# Mutating a nanobody against coatomer subunit zeta

The starting design is a 119-residue nanobody that sits across a mostly helical surface of coatomer subunit zeta, part of the COPI vesicle coat. All structures and binding effects described here are predicted, and none has been measured.

Target sequence: MDGFMMDIIKGMCIMDNDGNRILAKYYDKNILSTLKEQKAFEKNLFNKTHRSNTEIIMLDGLTCVYKSNVDLFFYVMGNAYENELILLSVLNCLYDSISLILKKNVEKRLVLDNLEIIMLAFDEICDGGWVYI

Starting nanobody: QVQLQESGGGLVQAGGSLRLSCAASGTIVKTFFSGWYRQAPGKQREWVAGIFRRGRGLYADFVKGRFTISRDNAKNTVFLQMNSLKPEDTAVYYCNRMFLSGGGIISPWGKGTQVTVSS

Backbone model:
Amino acid sequence: MDGFMMDIIKGMCIMDNDGNRILAKYYDKNILSTLKEQKAFEKNLFNKTHRSNTEIIMLDGLTCVYKSNVDLFFYVMGNAYENELILLSVLNCLYDSISLILKKNVEKRLVLDNLEIIMLAFDEICDGGWVYI
Amino acid sequence: QVQLQESGGGLVQAGGSLRLSCAASGTIVKTFFSGWYRQAPGKQREWVAGIFRRGRGLYADFVKGRFTISRDNAKNTVFLQMNSLKPEDTAVYYCNRMFLSGGGIISPWGKGTQVTVSS
């Protein structure tokens, strides 16, 4: 089913410095649709990105844009031929929404203490793989 | 430019009610989130309540059950109904709203409105 924004986002997640999931949303019925697939993908993704100074990677047929700070890694995944500028805009809106809503530096403790509002902010930006930006 | 104007503050006795308004003017593309924040003398500004585009209100624990956030999209206005007010609710209340513009977020502040709750 094609979404309003052409089903642009396949998934989004936040991981800590050890590569453990803090928050994840996956939107495709057939891609990364099971927890087992998601955990395997997340492990591989973290291993290939946590020591890299690039902000984009192609992994398992997905375009992945990412951003990190002291103790968090943020990821947005789209299909292989997706416009990475759109993915980067989504990533930046996700990151900035946390700091702008909570008026505090984005860090692991802040995210863990405010998961409900952060999840709702993420749903406002990306609803079922459809992007509102 | 988007400008915010708060109104509805004032002096009220404990147990009373006030309704704050935050009107937005200027070019408004898309509202992402609207929030009320407060700052008492000598304290840091703190989040009180917020409402997303889809209309779900969220509240800090210290105001749950007493405050209600709502909006009127046609007038670009967000409201905070404050009931059962306590002296510790005394603060300047600020509106901060987040608008999506050009792939980014614009997050202006209002000037604030004083709420004073007397015992």

Numbering runs sequentially along each chain and follows no antibody scheme.

The binder's Phe32, Phe33, Trp47, Phe52 and Leu58 cover a largely nonpolar target patch that includes Ile101, Ile117, Leu120 and Ile125. In CDR2, Arg53 and Arg54 both form salt bridges with target Glu124, and Arg54 also pairs with target Asp127. From CDR3, Met98, Ile105 and Ser107 gather around target Leu100, while the framework's Tyr37 and Trp109 lie against target Lys103.

## Leu58Arg

What happens when a CDR2 leucine becomes arginine? The mutant ranks far lower than the starting design, which remains the parent, the design on which new mutations are made. Leu58 rests against target Ile117 and Leu120, whereas with arginine the binder cannot be placed reliably. A likely reason is the cost of burying a charge against nonpolar side chains.

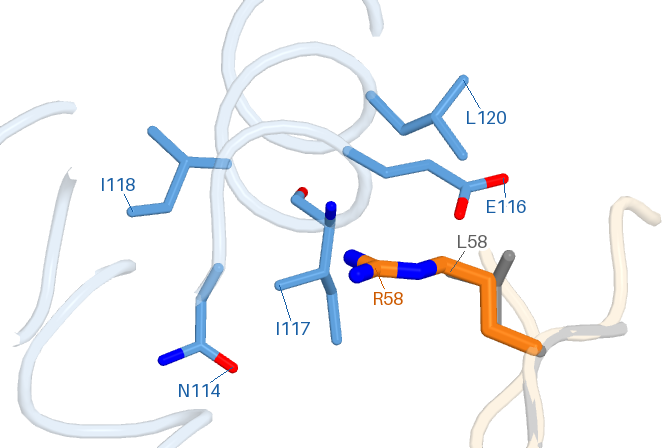
Leu58Arg laid onto the parent's pose, with the old side chain in gray, the new one in orange and target residues, including Ile117 and Leu120, in blue. Here and below, any dashes link polar atoms that lie close in one sampled model; the text follows the consensus of the predictions, so the two can differ.

## Lys30Arg

Does it matter which basic residue occupies position 30 in CDR1? Predicted affinity is essentially unchanged, and the parent keeps lysine. Both side chains lie against target Tyr132, and arginine adds a hydrogen bond to its backbone. Elsewhere, binder Asn96 loses its packing against target Lys103. An extra hydrogen bond need not bring a net gain.

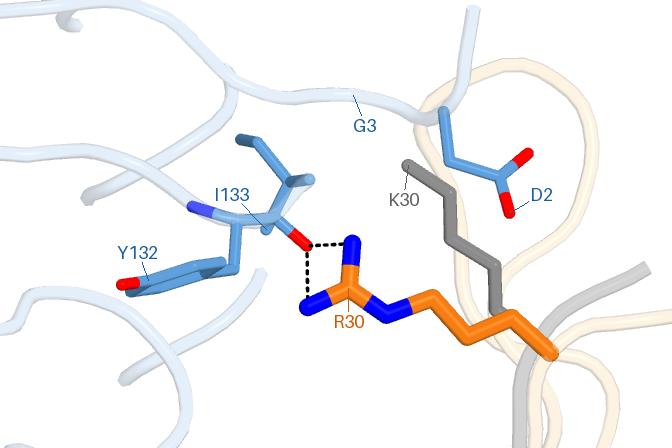
Lys30Arg beside target Asp2, Gly3, Tyr132 and Ile133.

## Met98Leu

How does leucine compare with methionine in CDR3? Predicted affinity increases, and this mutant becomes the parent. Both residues touch target Ser97, Leu100 and Ile101, so the contacts alone do not explain the gain. Leucine has fewer rotatable bonds and may give up less freedom on binding.

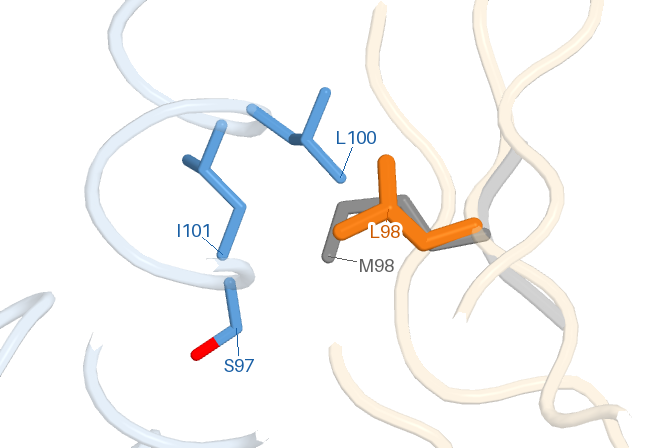
Met98Leu with target Ser97, Leu100 and Ile101.

## Leu58Arg on the Met98Leu parent

With Leu98 in place, what does arginine do at position 58? Predicted affinity decreases sharply, so Leu58 stays. Here the leucine touches target Glu116 as well as Ile117 and Leu120, yet even with that acidic neighbor the arginine mutant finds no convincing binding position.

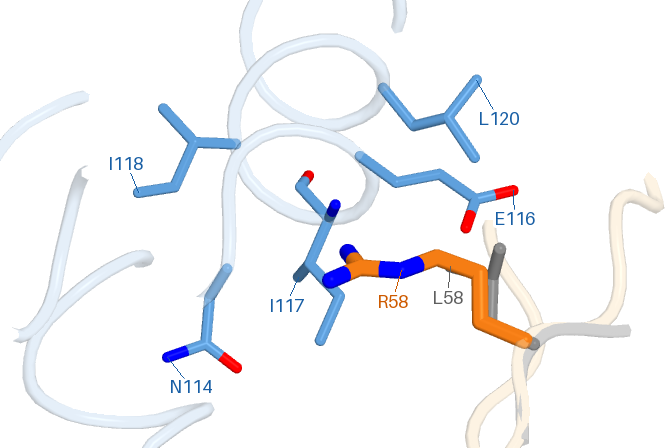
Leu58Arg overlaid on the parent's pose near target Glu116, Ile117 and Leu120.

## Ser107Gln

What if a small polar residue in CDR3 becomes a longer one? Ser107Gln ranks far lower and is dropped. Serine touches target Leu100, but glutamine finds no lasting partner, and the binder shifts.

Binder Lys30 and Phe32 gain contacts, while the framework loses its hold through Tyr37 on target Ile101 and Lys103, and through Trp47 on target Ile117. Glutamine may be too long for the original arrangement.

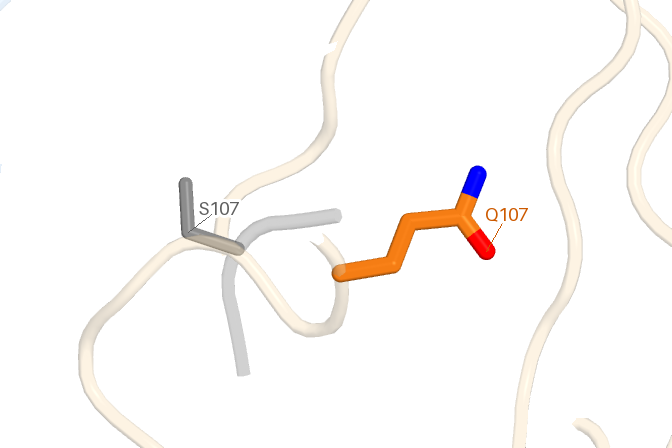
Ser107Gln with the parent laid onto the mutant's pose and no target residue near enough to draw.

## Ile105Ala

What comes of trimming Ile105 in CDR3 to alanine? Predicted affinity decreases, and the parent is retained. Isoleucine spans target Cys93, Asp96, Ser97 and Leu100, none of which alanine holds steadily. Binder Arg53 and Arg54 gain hydrogen bonds to the target backbone, but these apparently do not repay the lost packing.

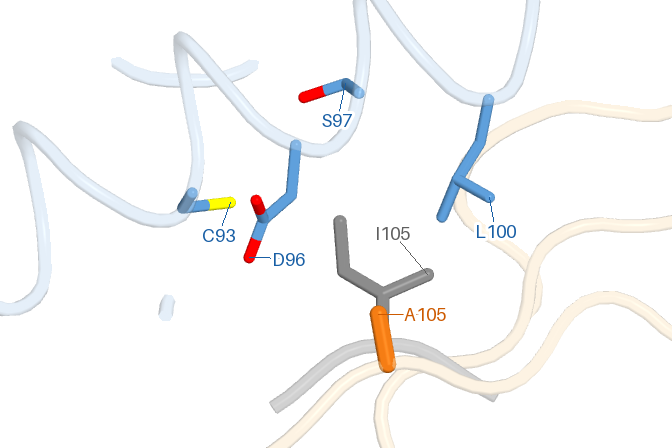
Ile105Ala with target Cys93, Asp96, Ser97 and Leu100.

## Leu100Ser

How does the design fare when the binder's own Leu100, in CDR3, becomes serine? It ranks lower, so leucine stays. In this parent the leucine leans on target Ile133, which serine only grazes. Losing that nonpolar contact probably outweighs a hydrogen bond gained between binder Arg54 and the backbone of target Asp123.

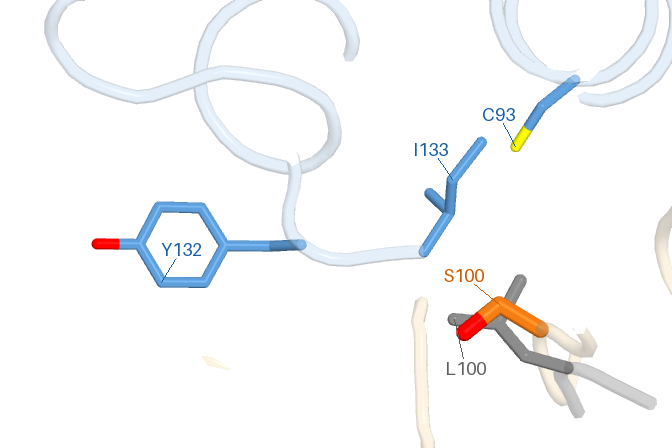
Binder mutation Leu100Ser near target Cys93, Tyr132 and Ile133.

## Arg54Trp

What does a large aromatic ring do in place of Arg54 in CDR2? It brings a large decrease in predicted affinity and is not kept. The parent's arginine forms a salt bridge with target Asp127, and the mutant has no dependable pose. Either lost charge or added bulk could be responsible.

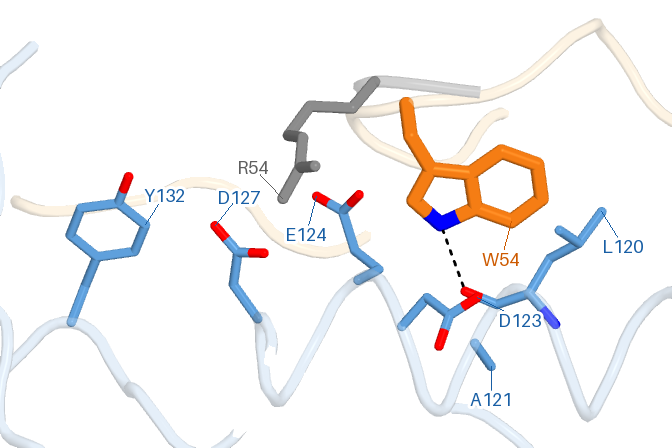
Arg54Trp among target Leu120, Asp123, Glu124, Asp127 and Tyr132.

## Arg54Asn

How about asparagine, smaller and polar, at the same position? This mutant also ranks far lower, leaving the parent unchanged. Asparagine can form hydrogen bonds but cannot replace the salt bridge to target Asp127, and the binder's placement becomes uncertain. Bulk alone now looks an unlikely explanation.

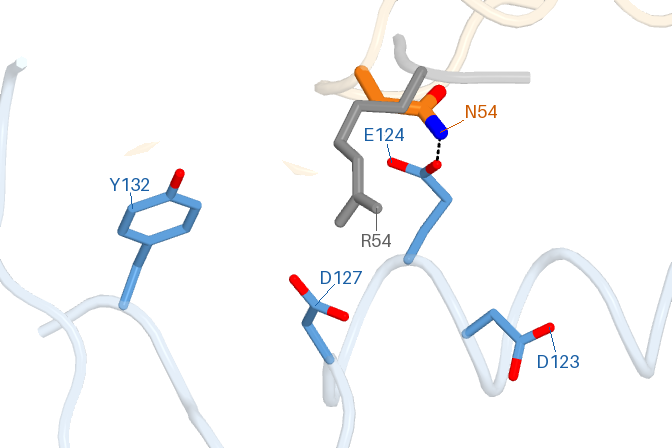
Arg54Asn with target Asp123, Glu124, Asp127 and Tyr132.

## Arg54Ala

And if position 54 carries only alanine's methyl group? Predicted affinity again decreases steeply, and Arg54 stays. The salt bridge is gone, and no trustworthy pose emerges. Since large, polar and small replacements fare alike, this acidic stretch of the target probably needs arginine's positive charge and reach.

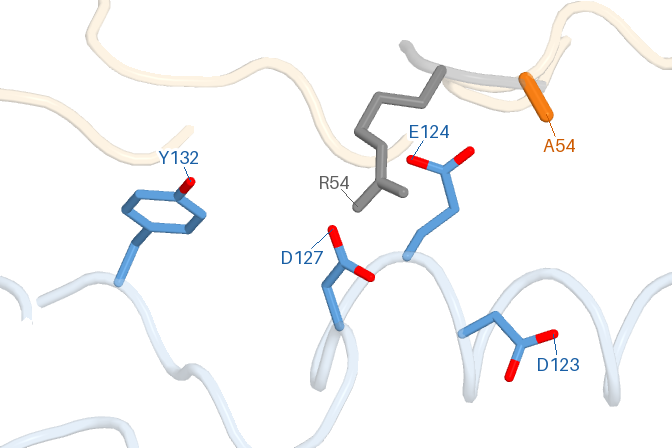
Arg54Ala with target Asp123, Glu124, Asp127 and Tyr132.

## Ile105Met

What happens when branched Ile105 becomes the longer, unbranched methionine? The mutant ranks higher, making Met98Leu/Ile105Met the parent. Methionine keeps the contact with target Asp96 and reaches Asn92, giving up target Cys93, Ser97 and Leu100.

The binder shifts as well. Its Phe32 leaves target Ser97, Glu124 and Ile125 for Cys93 and Ile133, and its Phe33 picks up target Ser97. Taken with the alanine result, this suggests that position 105 benefits from reach, though the gain may owe as much to the new pose.

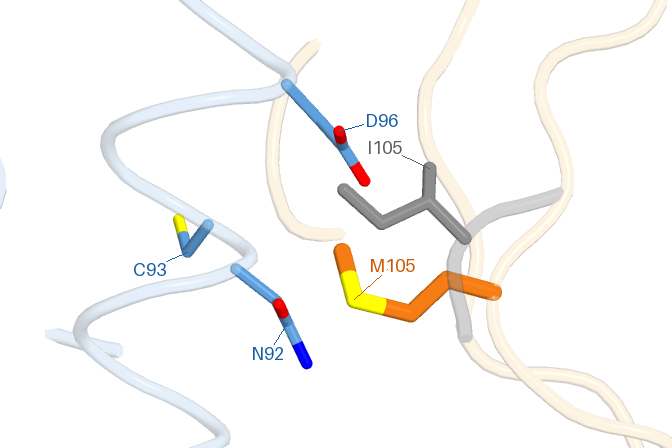
Ile105Met near target Asn92, Cys93 and Asp96, with the parent laid onto the mutant's pose.

## Arg53Val

What is the effect of valine in place of Arg53 in CDR2? Predicted affinity decreases greatly, so arginine is retained. In this parent Arg53 lies against target Ile133, whereas valine merely brushes target Glu124. The binder moves, and its Phe32 also loses target Ile133. Arginine's long side chain may help hold the pose even without a salt bridge.

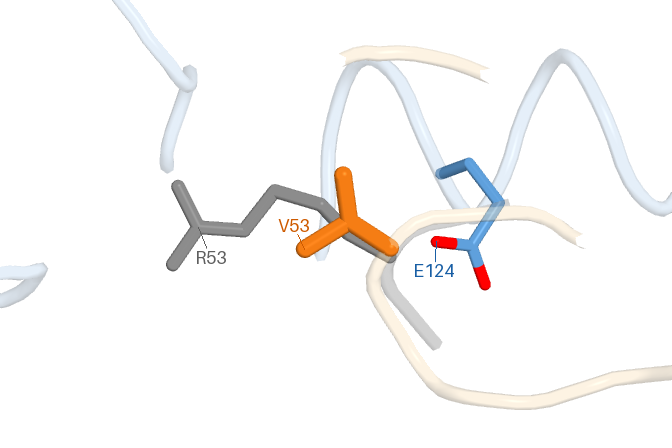
Arg53Val beside target Glu124, with the parent laid onto the mutant's pose.

## Leu58Arg on the Met98Leu/Ile105Met parent

Now that the binder sits differently, how does arginine fare at position 58? It ranks far lower and is discarded. Leu58 here contacts target Ile117, Leu120 and Glu124, and the mutant again cannot be placed with confidence. The same result on three parents points to a persistent mismatch with this largely nonpolar patch.

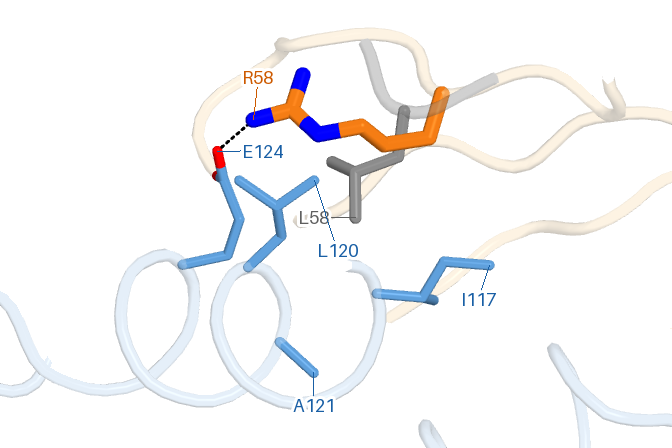
Leu58Arg with target Ile117, Leu120, Ala121 and Glu124.

## Lys30Trp

What follows from exchanging Lys30 for tryptophan? Predicted affinity decreases, and lysine stays. Lysine touches target Ile133 in this parent, while tryptophan settles against target Asp2 and Tyr132. The pose shifts, and binder Phe32 and Phe33 lose the contacts they gained with Met105. The ring may therefore win its own contacts at the expense of the wider fit.

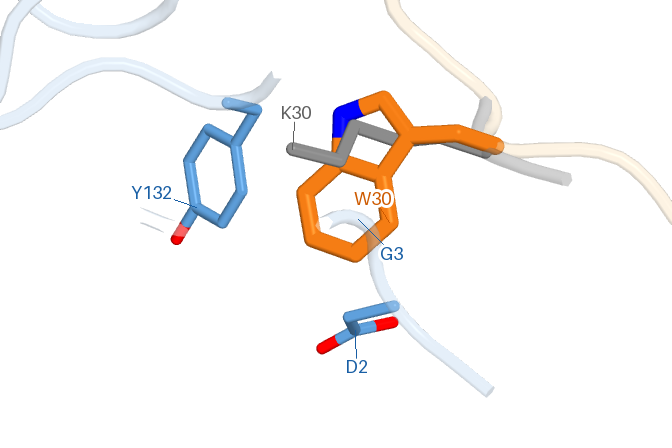
Lys30Trp near target Asp2, Gly3 and Tyr132, with the parent laid onto the mutant's pose.

## Arg56Trp

How does tryptophan compare with arginine at position 56 in CDR2? The mutant ranks far lower, and the parent stands. Arg56 lies against target Glu124, with a backbone hydrogen bond between them, but the mutant yields no reliable pose. Tryptophan has the same backbone, so the likelier cause is its bulk or the loss of positive charge beside an acidic surface.

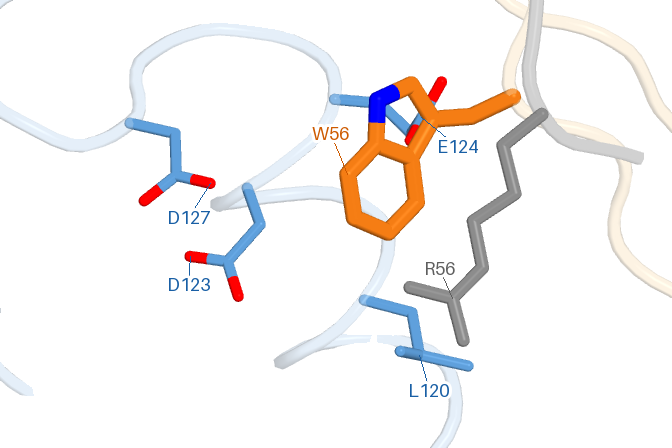
Arg56Trp overlaid on the parent's pose near target Leu120, Asp123, Glu124 and Asp127.

## Phe52Thr

What if Phe52 in CDR2 becomes threonine? There is a steep decrease in predicted affinity, so phenylalanine remains. Its ring bridges two helical stretches of the target, touching Ser97 and Ile101 on one and Ala121, Glu124 and Ile125 on the other. The mutant lacks a credible pose, probably because threonine is too small and polar to fill that space.

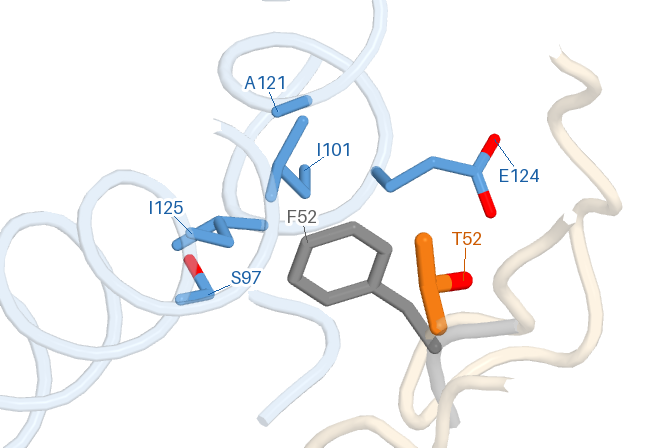
Phe52Thr overlaid on the parent's pose among target Ser97, Ile101, Ala121, Glu124 and Ile125.

## Leu58Trp

How does position 58 respond to a larger hydrophobic residue? Leu58Trp ranks far lower and is not carried forward. Leucine's fit against target Ile117, Leu120 and Glu124 gives way to an uncertain placement. Charge cannot explain this result, and since tryptophan and arginine are both larger than leucine, size and shape may limit both.

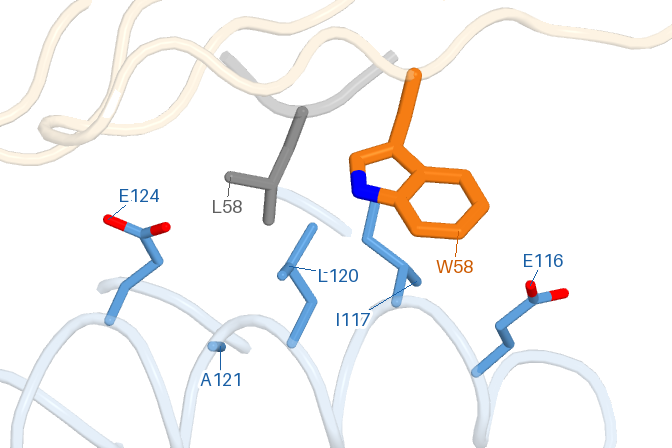
Leu58Trp with target Glu116, Ile117, Leu120, Ala121 and Glu124.

## Ser107Val

What does nonpolar valine do in place of Ser107? Predicted affinity decreases, and serine is kept. Both residues touch target Leu100, so the local contact does not explain the difference. Elsewhere binder Phe32 gains contacts, while Phe33 and Phe52 lose target Ser97 and Phe52 also loses target Ile125. As with glutamine, extra bulk may disturb how the binder sits.

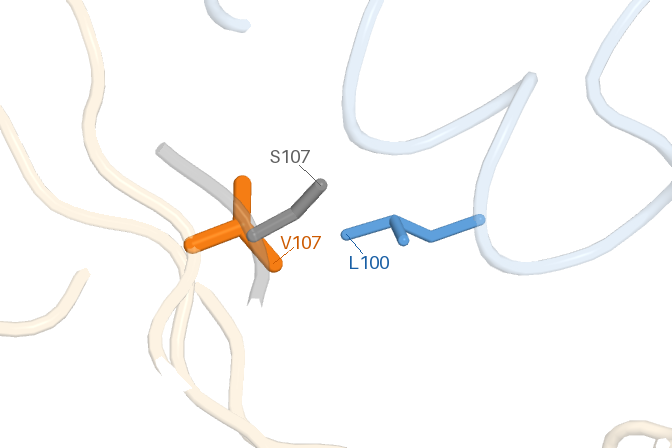
Ser107Val beside target Leu100.

## Met98Leu/Ile105Met and what the target wants

The best design overall is Met98Leu/Ile105Met. It ranks far higher than the starting design, and its interface is predicted with moderate confidence.

Final nanobody: QVQLQESGGGLVQAGGSLRLSCAASGTIVKTFFSGWYRQAPGKQREWVAGIFRRGRGLYADFVKGRFTISRDNAKNTVFLQMNSLKPEDTAVYYCNRLFLSGGGMISPWGKGTQVTVSS

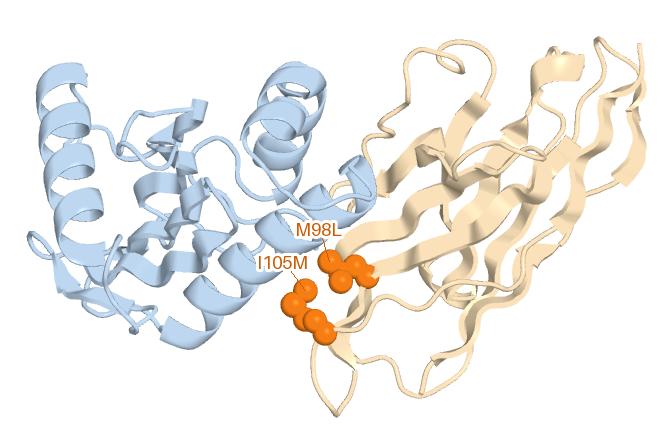
The whole final complex, with the target in pale blue, the binder in pale orange and the side chains changed by Met98Leu/Ile105Met as orange spheres.

The predictions favor a closely fitted nonpolar center with positive charge alongside it. In the center, binder position 52 is best served by an aromatic ring spanning target Ile101 and Ile125, and position 58 by leucine against target Ile117 and Leu120. Alongside, they favor the binder's arginines at 54 and 56, facing target Asp127 and Glu124, and at 53, reaching target Ile133. Binder Phe32, Phe33, Tyr37, Trp47 and Trp109 also line the interface, but no mutant tests them.

In CDR3, the predictions favor leucine at 98, a long, flexible methionine at 105 and a small serine at 107. Leucine is preferred to serine at binder position 100, although that comparison comes from the earlier pose. In CDR1, position 30 accepts lysine or arginine in the starting design.

The changes to avoid, on these predictions, are removing the CDR2 arginines, shrinking the side chains at 52 or 105, enlarging those at 58 or 107, and placing tryptophan at 30.